Side chain replacements in a minibinder against a SPOR domain-containing protein

The target is a SPOR domain-containing protein from Actinomycetes, possibly just one domain of it. Its binding site is mostly helical, with alanines, a valine and a tryptophan set among charged side chains.

Target sequence: MTDGSLIVESLKVGTHLKDLRIEAREIYRFRPQNVGAGQPDVWTVIEFSVAAARAAEVAEAISGALDQPGWYADLRSADETFVVFPGRVLRYARGDRAARAEARAVGWTFGVPEHQLDWSE

Starting binder, 94 residues: GVRLVERDGRFHVTQEELERQFAGVKTFEQARRAIKRFARLVREEMRELGRSSLEEFLTLVRVPYAFALDELIETEEDKERFRAWFREHLKELQ

The two are predicted to dock like this:
């Protein structure tokens, strides 16, 4: 199983993610403290699971739907991390410290606030 | 020099290369010096490869910045000095 986090407000207006077939494990809303430019002050988060065989497909679907600037999503299993930016998915083995550093550097270029680039390995 | 690996039309730096280039880095001063040397090497290698993209250069330099913060610098005080220095001086590295 692969777990993922999706902030609903990170999706472009008009997005229609049909038949994604994810299992929502938790949906919650909160007020983040340090939002970046263009980020709203209330976020709705879906924590979900998906079969490992479908994780790449789900990551690609999210990548095509993410708004700009400043948003990303991540998916994770025991073995792999997917870091998803608009139009781009970085996939690497958990514990690959250089790949994690690269994903953080890329997130910076998409305008993600540095403190938000804090996914687990 | 610095070894860059091409994948999907983009250059990246392997973990092995980062560990080699940043061997022994533990403090702000060591990280600053290593980043400046690394940036020079990347600029030279990109020139030899016929690449001149500022965005690509800055992304490549940001990788060891993030790596040093996460893996190498030992104290929070030095990490804070490094963040401040990098933010202030990034455009001077190009």
């Amino acid at each position: 199983m692969t777990d993922g986090s999706l902030i609903v407000e990170s999706l472009k207006v008009g997005t229609h993610l049909k038949d994604l077939r994810i299992e929502a494990r938790e949906i919650y809303r909160f007020r983040p403290q340090n939002v970046g430019a263009g980020q709203p002050d209330v976020w709705t988060v879906i924590e979900f699971s998906v079969a490992a065989a479908r994780a790449a497909e789900v990551a690609e679907a999210i990548s095509g739907a993410l708004d700009q600037p400043g948003w990303y999503a991540d998916l994770r299993s025991a073995d792999e991390t997917f870091v998803v930016f608009p139009g781009r998915v970085l996939r690497y083995a958990r514990g690959d410290r250089a790949a994690r550093a690269e994903a953080r550097a890329v997130g910076w270029t998409f305008g993600v606030p540095e403190h938000q680039l804090d996914w687990s390995e | 020099g610095v070894r860059l690996v091409e994948r999907d039309g983009r250059f990246h730096v392997t973990q092995e290369e980062l560990e080699r280039q940043f061997a022994g880095v533990k403090t702000f001063e060591q990280a600053r010096r290593a980043i400046k040397r690394f940036a020079r090497l990347v600029r030279e290698e990109m020139r030899e490869l016929g690449r001149s993209s500022l965005e690509e250069f800055l992304t490549l330099v940001r990788v060891p910045y993030a790596f040093a913060l996460d893996e190498l610098i030992e104290t929070e005080e030095d990490k804070e000095r490094f963040r401040a220095w990098f933010r202030e001086h990034l455009k001077e590295l190009q």

The binder lays its third helix along target residues R97 to E114, with help from its first and fourth helices and a strand. Every structure and binding effect described here is computed rather than measured. Each step modifies the working design, meaning the best so far, and replacements are always in the binder.

Step 1 combines Y65Q and L69Q in helix 3. Y65 rests against target W108 and hydrogen bonds to target E114, which L69 only grazes. The model reports severely impaired binding, and the pair is dropped. The binder can no longer be placed reliably. Losing the tyrosine's contacts is the likelier cause, though L69Q may contribute.

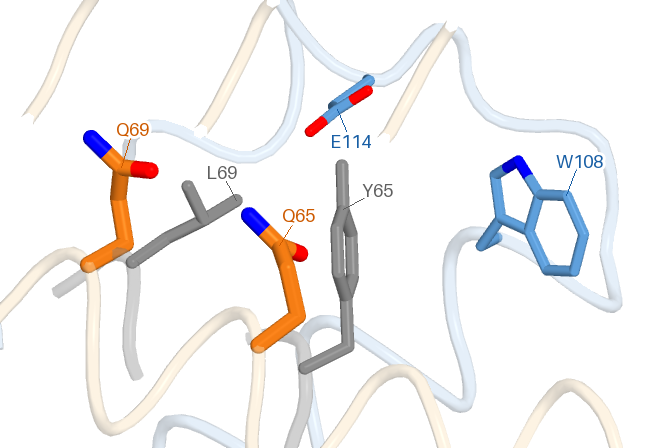
Y65Q and L69Q near target W108 and E114, with old side chains gray, new ones orange and target residues blue. Each close-up shows one of several predicted models, with close polar atoms joined by dashes; a bond that most other predictions lack is treated as absent in the text.

Step 2 is F67Y, at a helix 3 ring that lies against target R97. With it in the sequence, predicted affinity is about unchanged, so F67 stays. Tyrosine meets R97 too, which suggests that the ring does the work and the hydroxyl adds little.

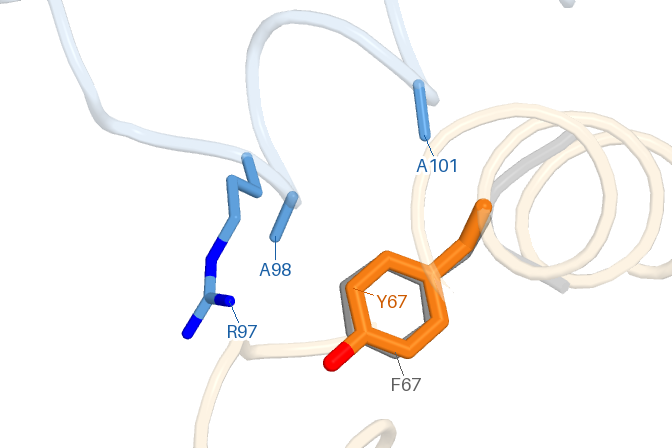
F67Y with target R97, A98 and A101.

Step 3 is T14M, in a loop that brushes target A98. The variant shows essentially unchanged computed binding and is not kept. Methionine makes equally faint contact, so the position is probably too peripheral to matter much.

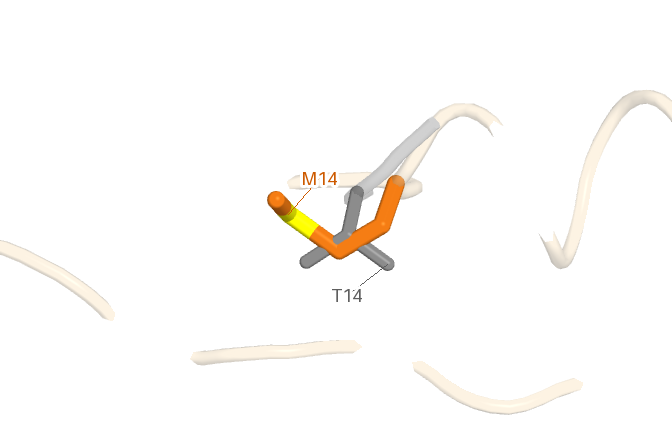
T14M, with no target residue near enough to draw.

Step 4 pairs R62E with Y65M in helix 3. R62 covers target A105 and W108, while Y65 engages target W108 and E114. The pair is predicted to be highly detrimental and is discarded. No dependable bound arrangement emerges. Both replacements disturb the packing partners of W108, and either could be responsible.

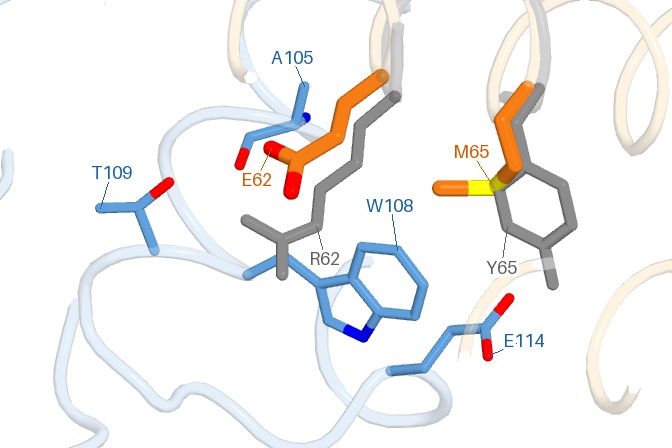
R62E and Y65M with target A105, W108, T109 and E114.

Step 5 is E71Y, at a helix 3 glutamate that lies against target R97 and forms a salt bridge with it. This leaves a much stronger predicted binder, which becomes the working design. Y71 still packs against R97 and binder A66 gains contact with target R104, although binder E19 also loses its bridge to R97. A broad ring against the arginine may be worth more than exposed charge pairs, which must compete with water.

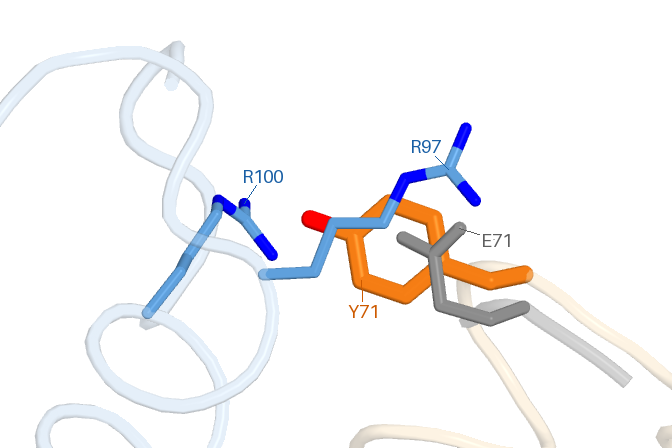
E71Y with target R97 and R100.

Step 6 combines T59I and V63T in helix 3. T59 skims target A105, V106 and T109, and V63 sits on target A101 and E102. Against the working design, the modelled hold is firmer, and both are carried forward. I59 now packs against V106 and T109, while T63 keeps the valine's partners. Better hydrophobic coverage at 59 is a plausible reason, but neither replacement is tested alone.

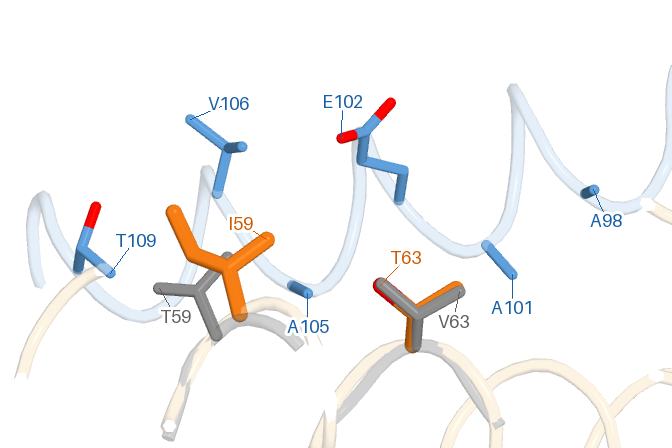
T59I and V63T with target A101, E102, A105, V106 and T109.

Step 7 pairs Q15Y with F67I. Q15, in helix 1, hydrogen bonds to the backbone of target R97, the residue F67 leans on. The model gives greatly impaired binding, so neither is kept. Y15 contacts target R97 and A98 without that hydrogen bond, I67 contacts target R97 and A101, and binder L18 comes away from A98. The lost bond, the lost ring at 67, or both could explain it.

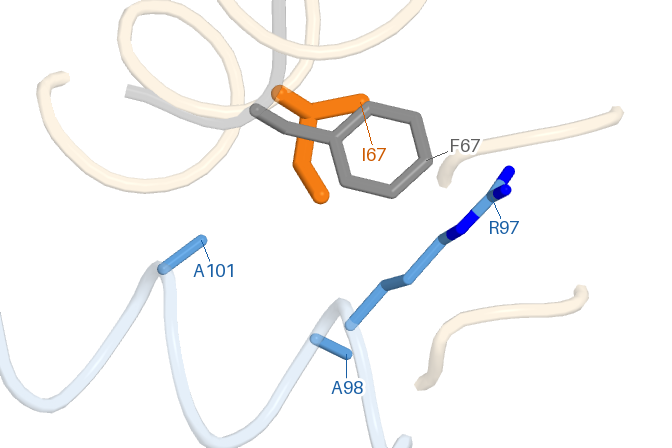
F67I with target R97, A98 and A101.

Step 8 is R62K, at the arginine lying over target A105 and W108. Once lysine is in, expected affinity is about the same, and the working design stands. K62 keeps those contacts and hydrogen bonds to target T109, while the salt bridge to target E114 passes from binder R83 to R87. The two side chains probably offer similar packing through their aliphatic stems.

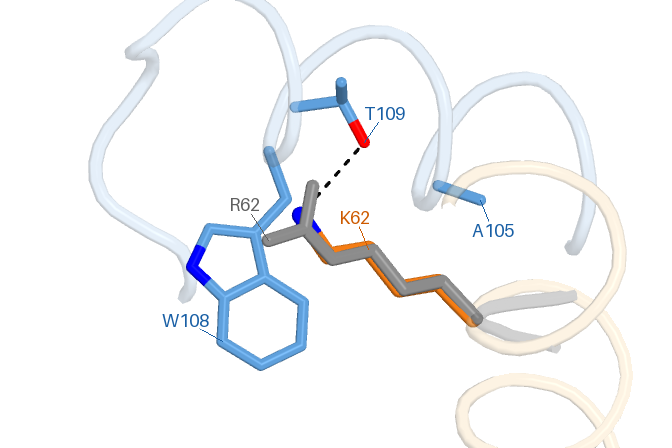
R62K with target A105, W108 and T109.

Step 9 combines R10Y and Q15E. R10, in strand 2, touches the like-charged target R88, and Q15 bonds to the target backbone at R97. The variant shows about the same predicted binding and is set aside. Y10 has no lasting target contact. E15 keeps the backbone bond and, along with binder E19, forms a salt bridge to R97, but it also approaches target D96. Attraction and repulsion may roughly cancel.

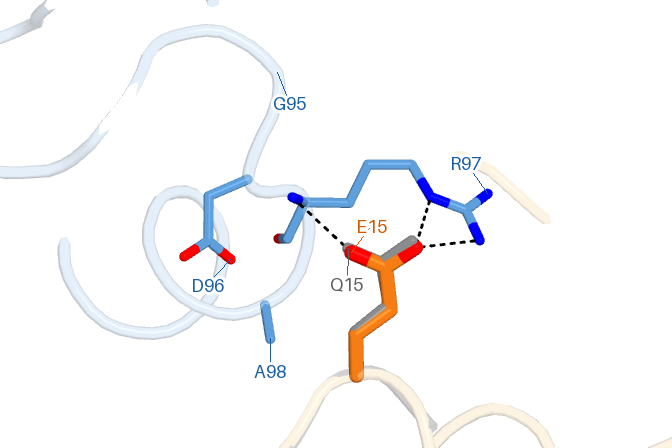
Q15E with target G95, D96, R97 and A98.

Step 10 is F67M, replacing the ring beside target R97. It is predicted to be detrimental, so phenylalanine remains. M67 loses R97 and scarcely reaches target A101, and the hydrogen bond from binder Q15 shifts to the target backbone at A98. A flexible chain seems a poor substitute for a flat face against this arginine.

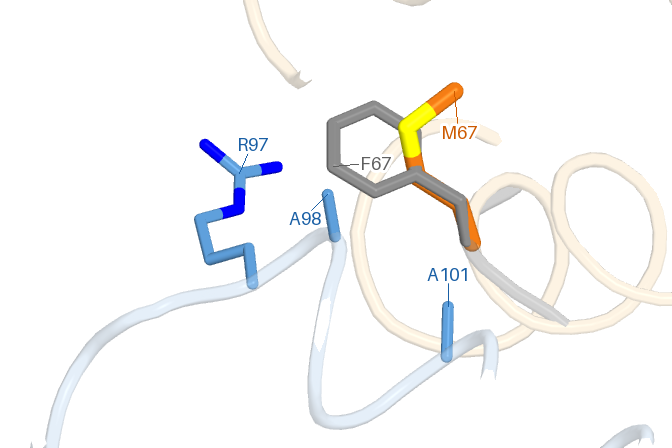
F67M with target R97, A98 and A101.

Step 11 is R7E in strand 1, reversing a charge that pairs with target E102 in the working design. It leaves a roughly equal binder in the prediction and is not adopted. E7 makes no consistent contact with the target, so that salt bridge apparently contributes little.

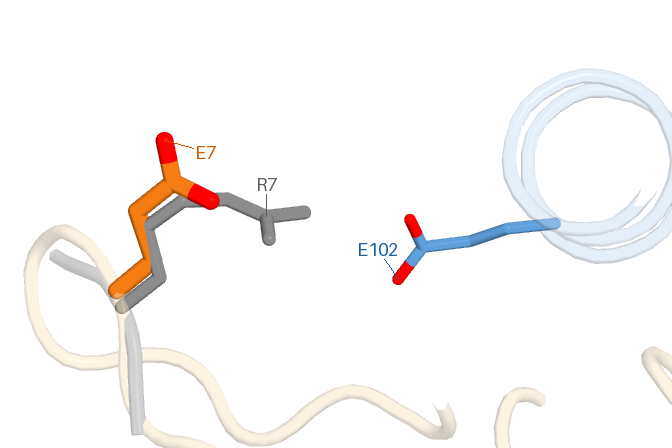
R7E with target E102.

Step 12 pairs R10Y with A66T. R10 sits by target R88, and A66, in helix 3, nestles against target A101 and R104. The computed hold is far looser than the working design's, and the pair is dropped. Both new residues keep the old partners, but binder Y65 loses its packing and hydrogen bond with target E114. Since R10Y is tolerated in step 9, I suspect that the branched threonine crowds a close fit, though A66T is not isolated.

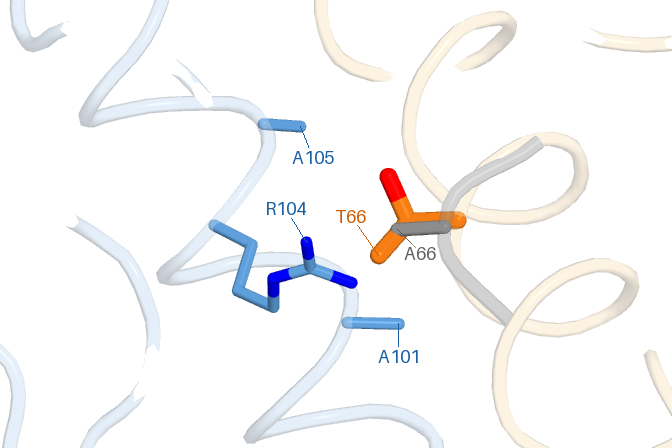
A66T with target A101, R104 and A105.

Step 13 is F67R, again at the ring resting on target R97. The model returns impaired binding, and F67 is retained. Like methionine, arginine gives up R97 and only brushes target A101, although binder Y71 picks up target E121. The missing ring is the simplest shared explanation, perhaps joined here by charge repulsion.

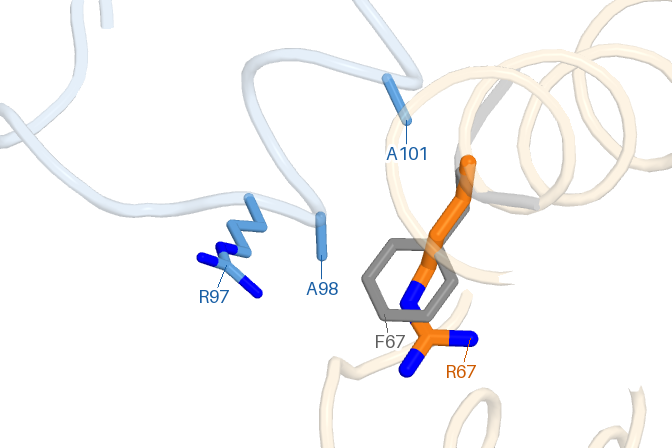
F67R with target R97, A98 and A101.

Step 14 combines E55I and Y65D in helix 3. E55 has no regular target partner, whereas Y65 meets target W108 and E114. With both in place, predicted affinity is far lower, and neither is kept. The model cannot settle on a complex. Every variant lacking Y65 behaves this way, which points to the tyrosine, although each carries a second replacement.

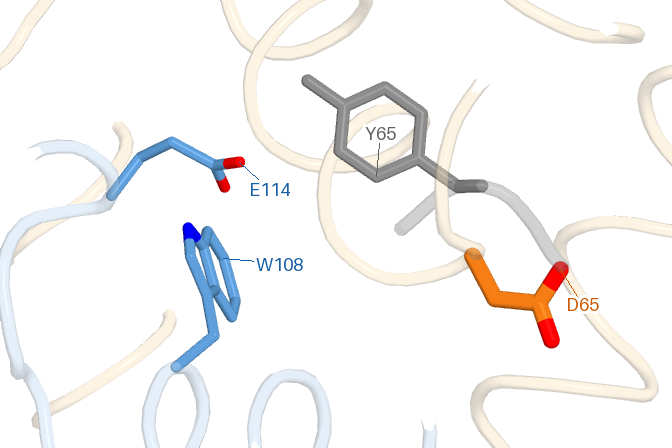
Y65D with target W108 and E114.

Step 15 is R62I, at the arginine spanning target A105 and W108. The variant shows better predicted binding and becomes the working design. I62 keeps both partners, and in helix 4, binder L90 reaches W108 while R87 takes over from R83 in pairing with target E114. Lysine produces that same exchange without a benefit, so the gain more likely comes from compact nonpolar packing around the tryptophan.

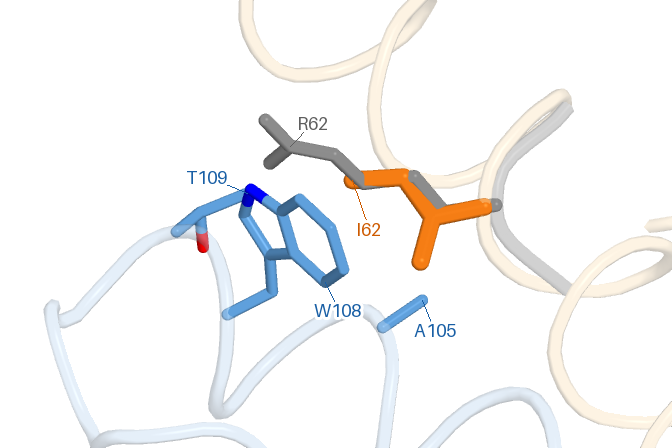
R62I with target A105, W108 and T109.

Step 16 pairs R10Y with H89F. R10 contacts target R88, while H89, in helix 4, has no stable contact with the target. The pair is predicted to be about neutral and is left out. Y10 only grazes R88, and F89 stays clear of the interface. Any relief from charge repulsion may be offset by lost packing.

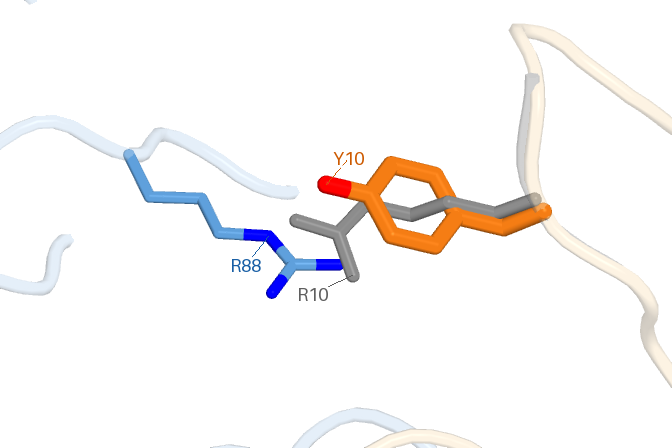
R10Y with target R88.

The best design overall comes from step 15. It carries T59I, R62I, V63T and E71Y, and is predicted to bind far better than the start.

Final sequence: GVRLVERDGRFHVTQEELERQFAGVKTFEQARRAIKRFARLVREEMRELGRSSLEEFLILVITPYAFALDYLIETEEDKERFRAWFREHLKELQ

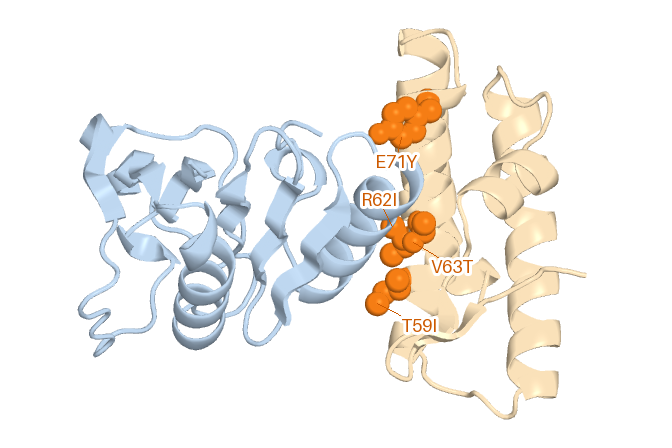
The final complex, with the target pale blue, the binder pale orange and side chains that differ from the start as orange spheres.

The predictions favor an interface carried by binder helix 3. Beside target R97 they prefer aromatic rings, with tyrosine at 71 and phenylalanine or tyrosine at 67. Over target A105, V106 and W108 they prefer isoleucine at 62 and at 59, the latter tested only together with threonine at 63. Paired replacements also argue for keeping Y65 against target W108 and E114, and a small alanine at 66. Binder D70 pairs with target R100 and R104, and binder F86, R87 and L90 pack around W108, though none of these is varied.

What the predictions discourage is removing the ring at 67 and, probably, removing it at 65 or adding bulk at 66. Peripheral replacements at 7, 10, 14 and 89 bring no evident gain, and well-fitted aromatic and nonpolar side chains appear to count for more here than extra salt bridges.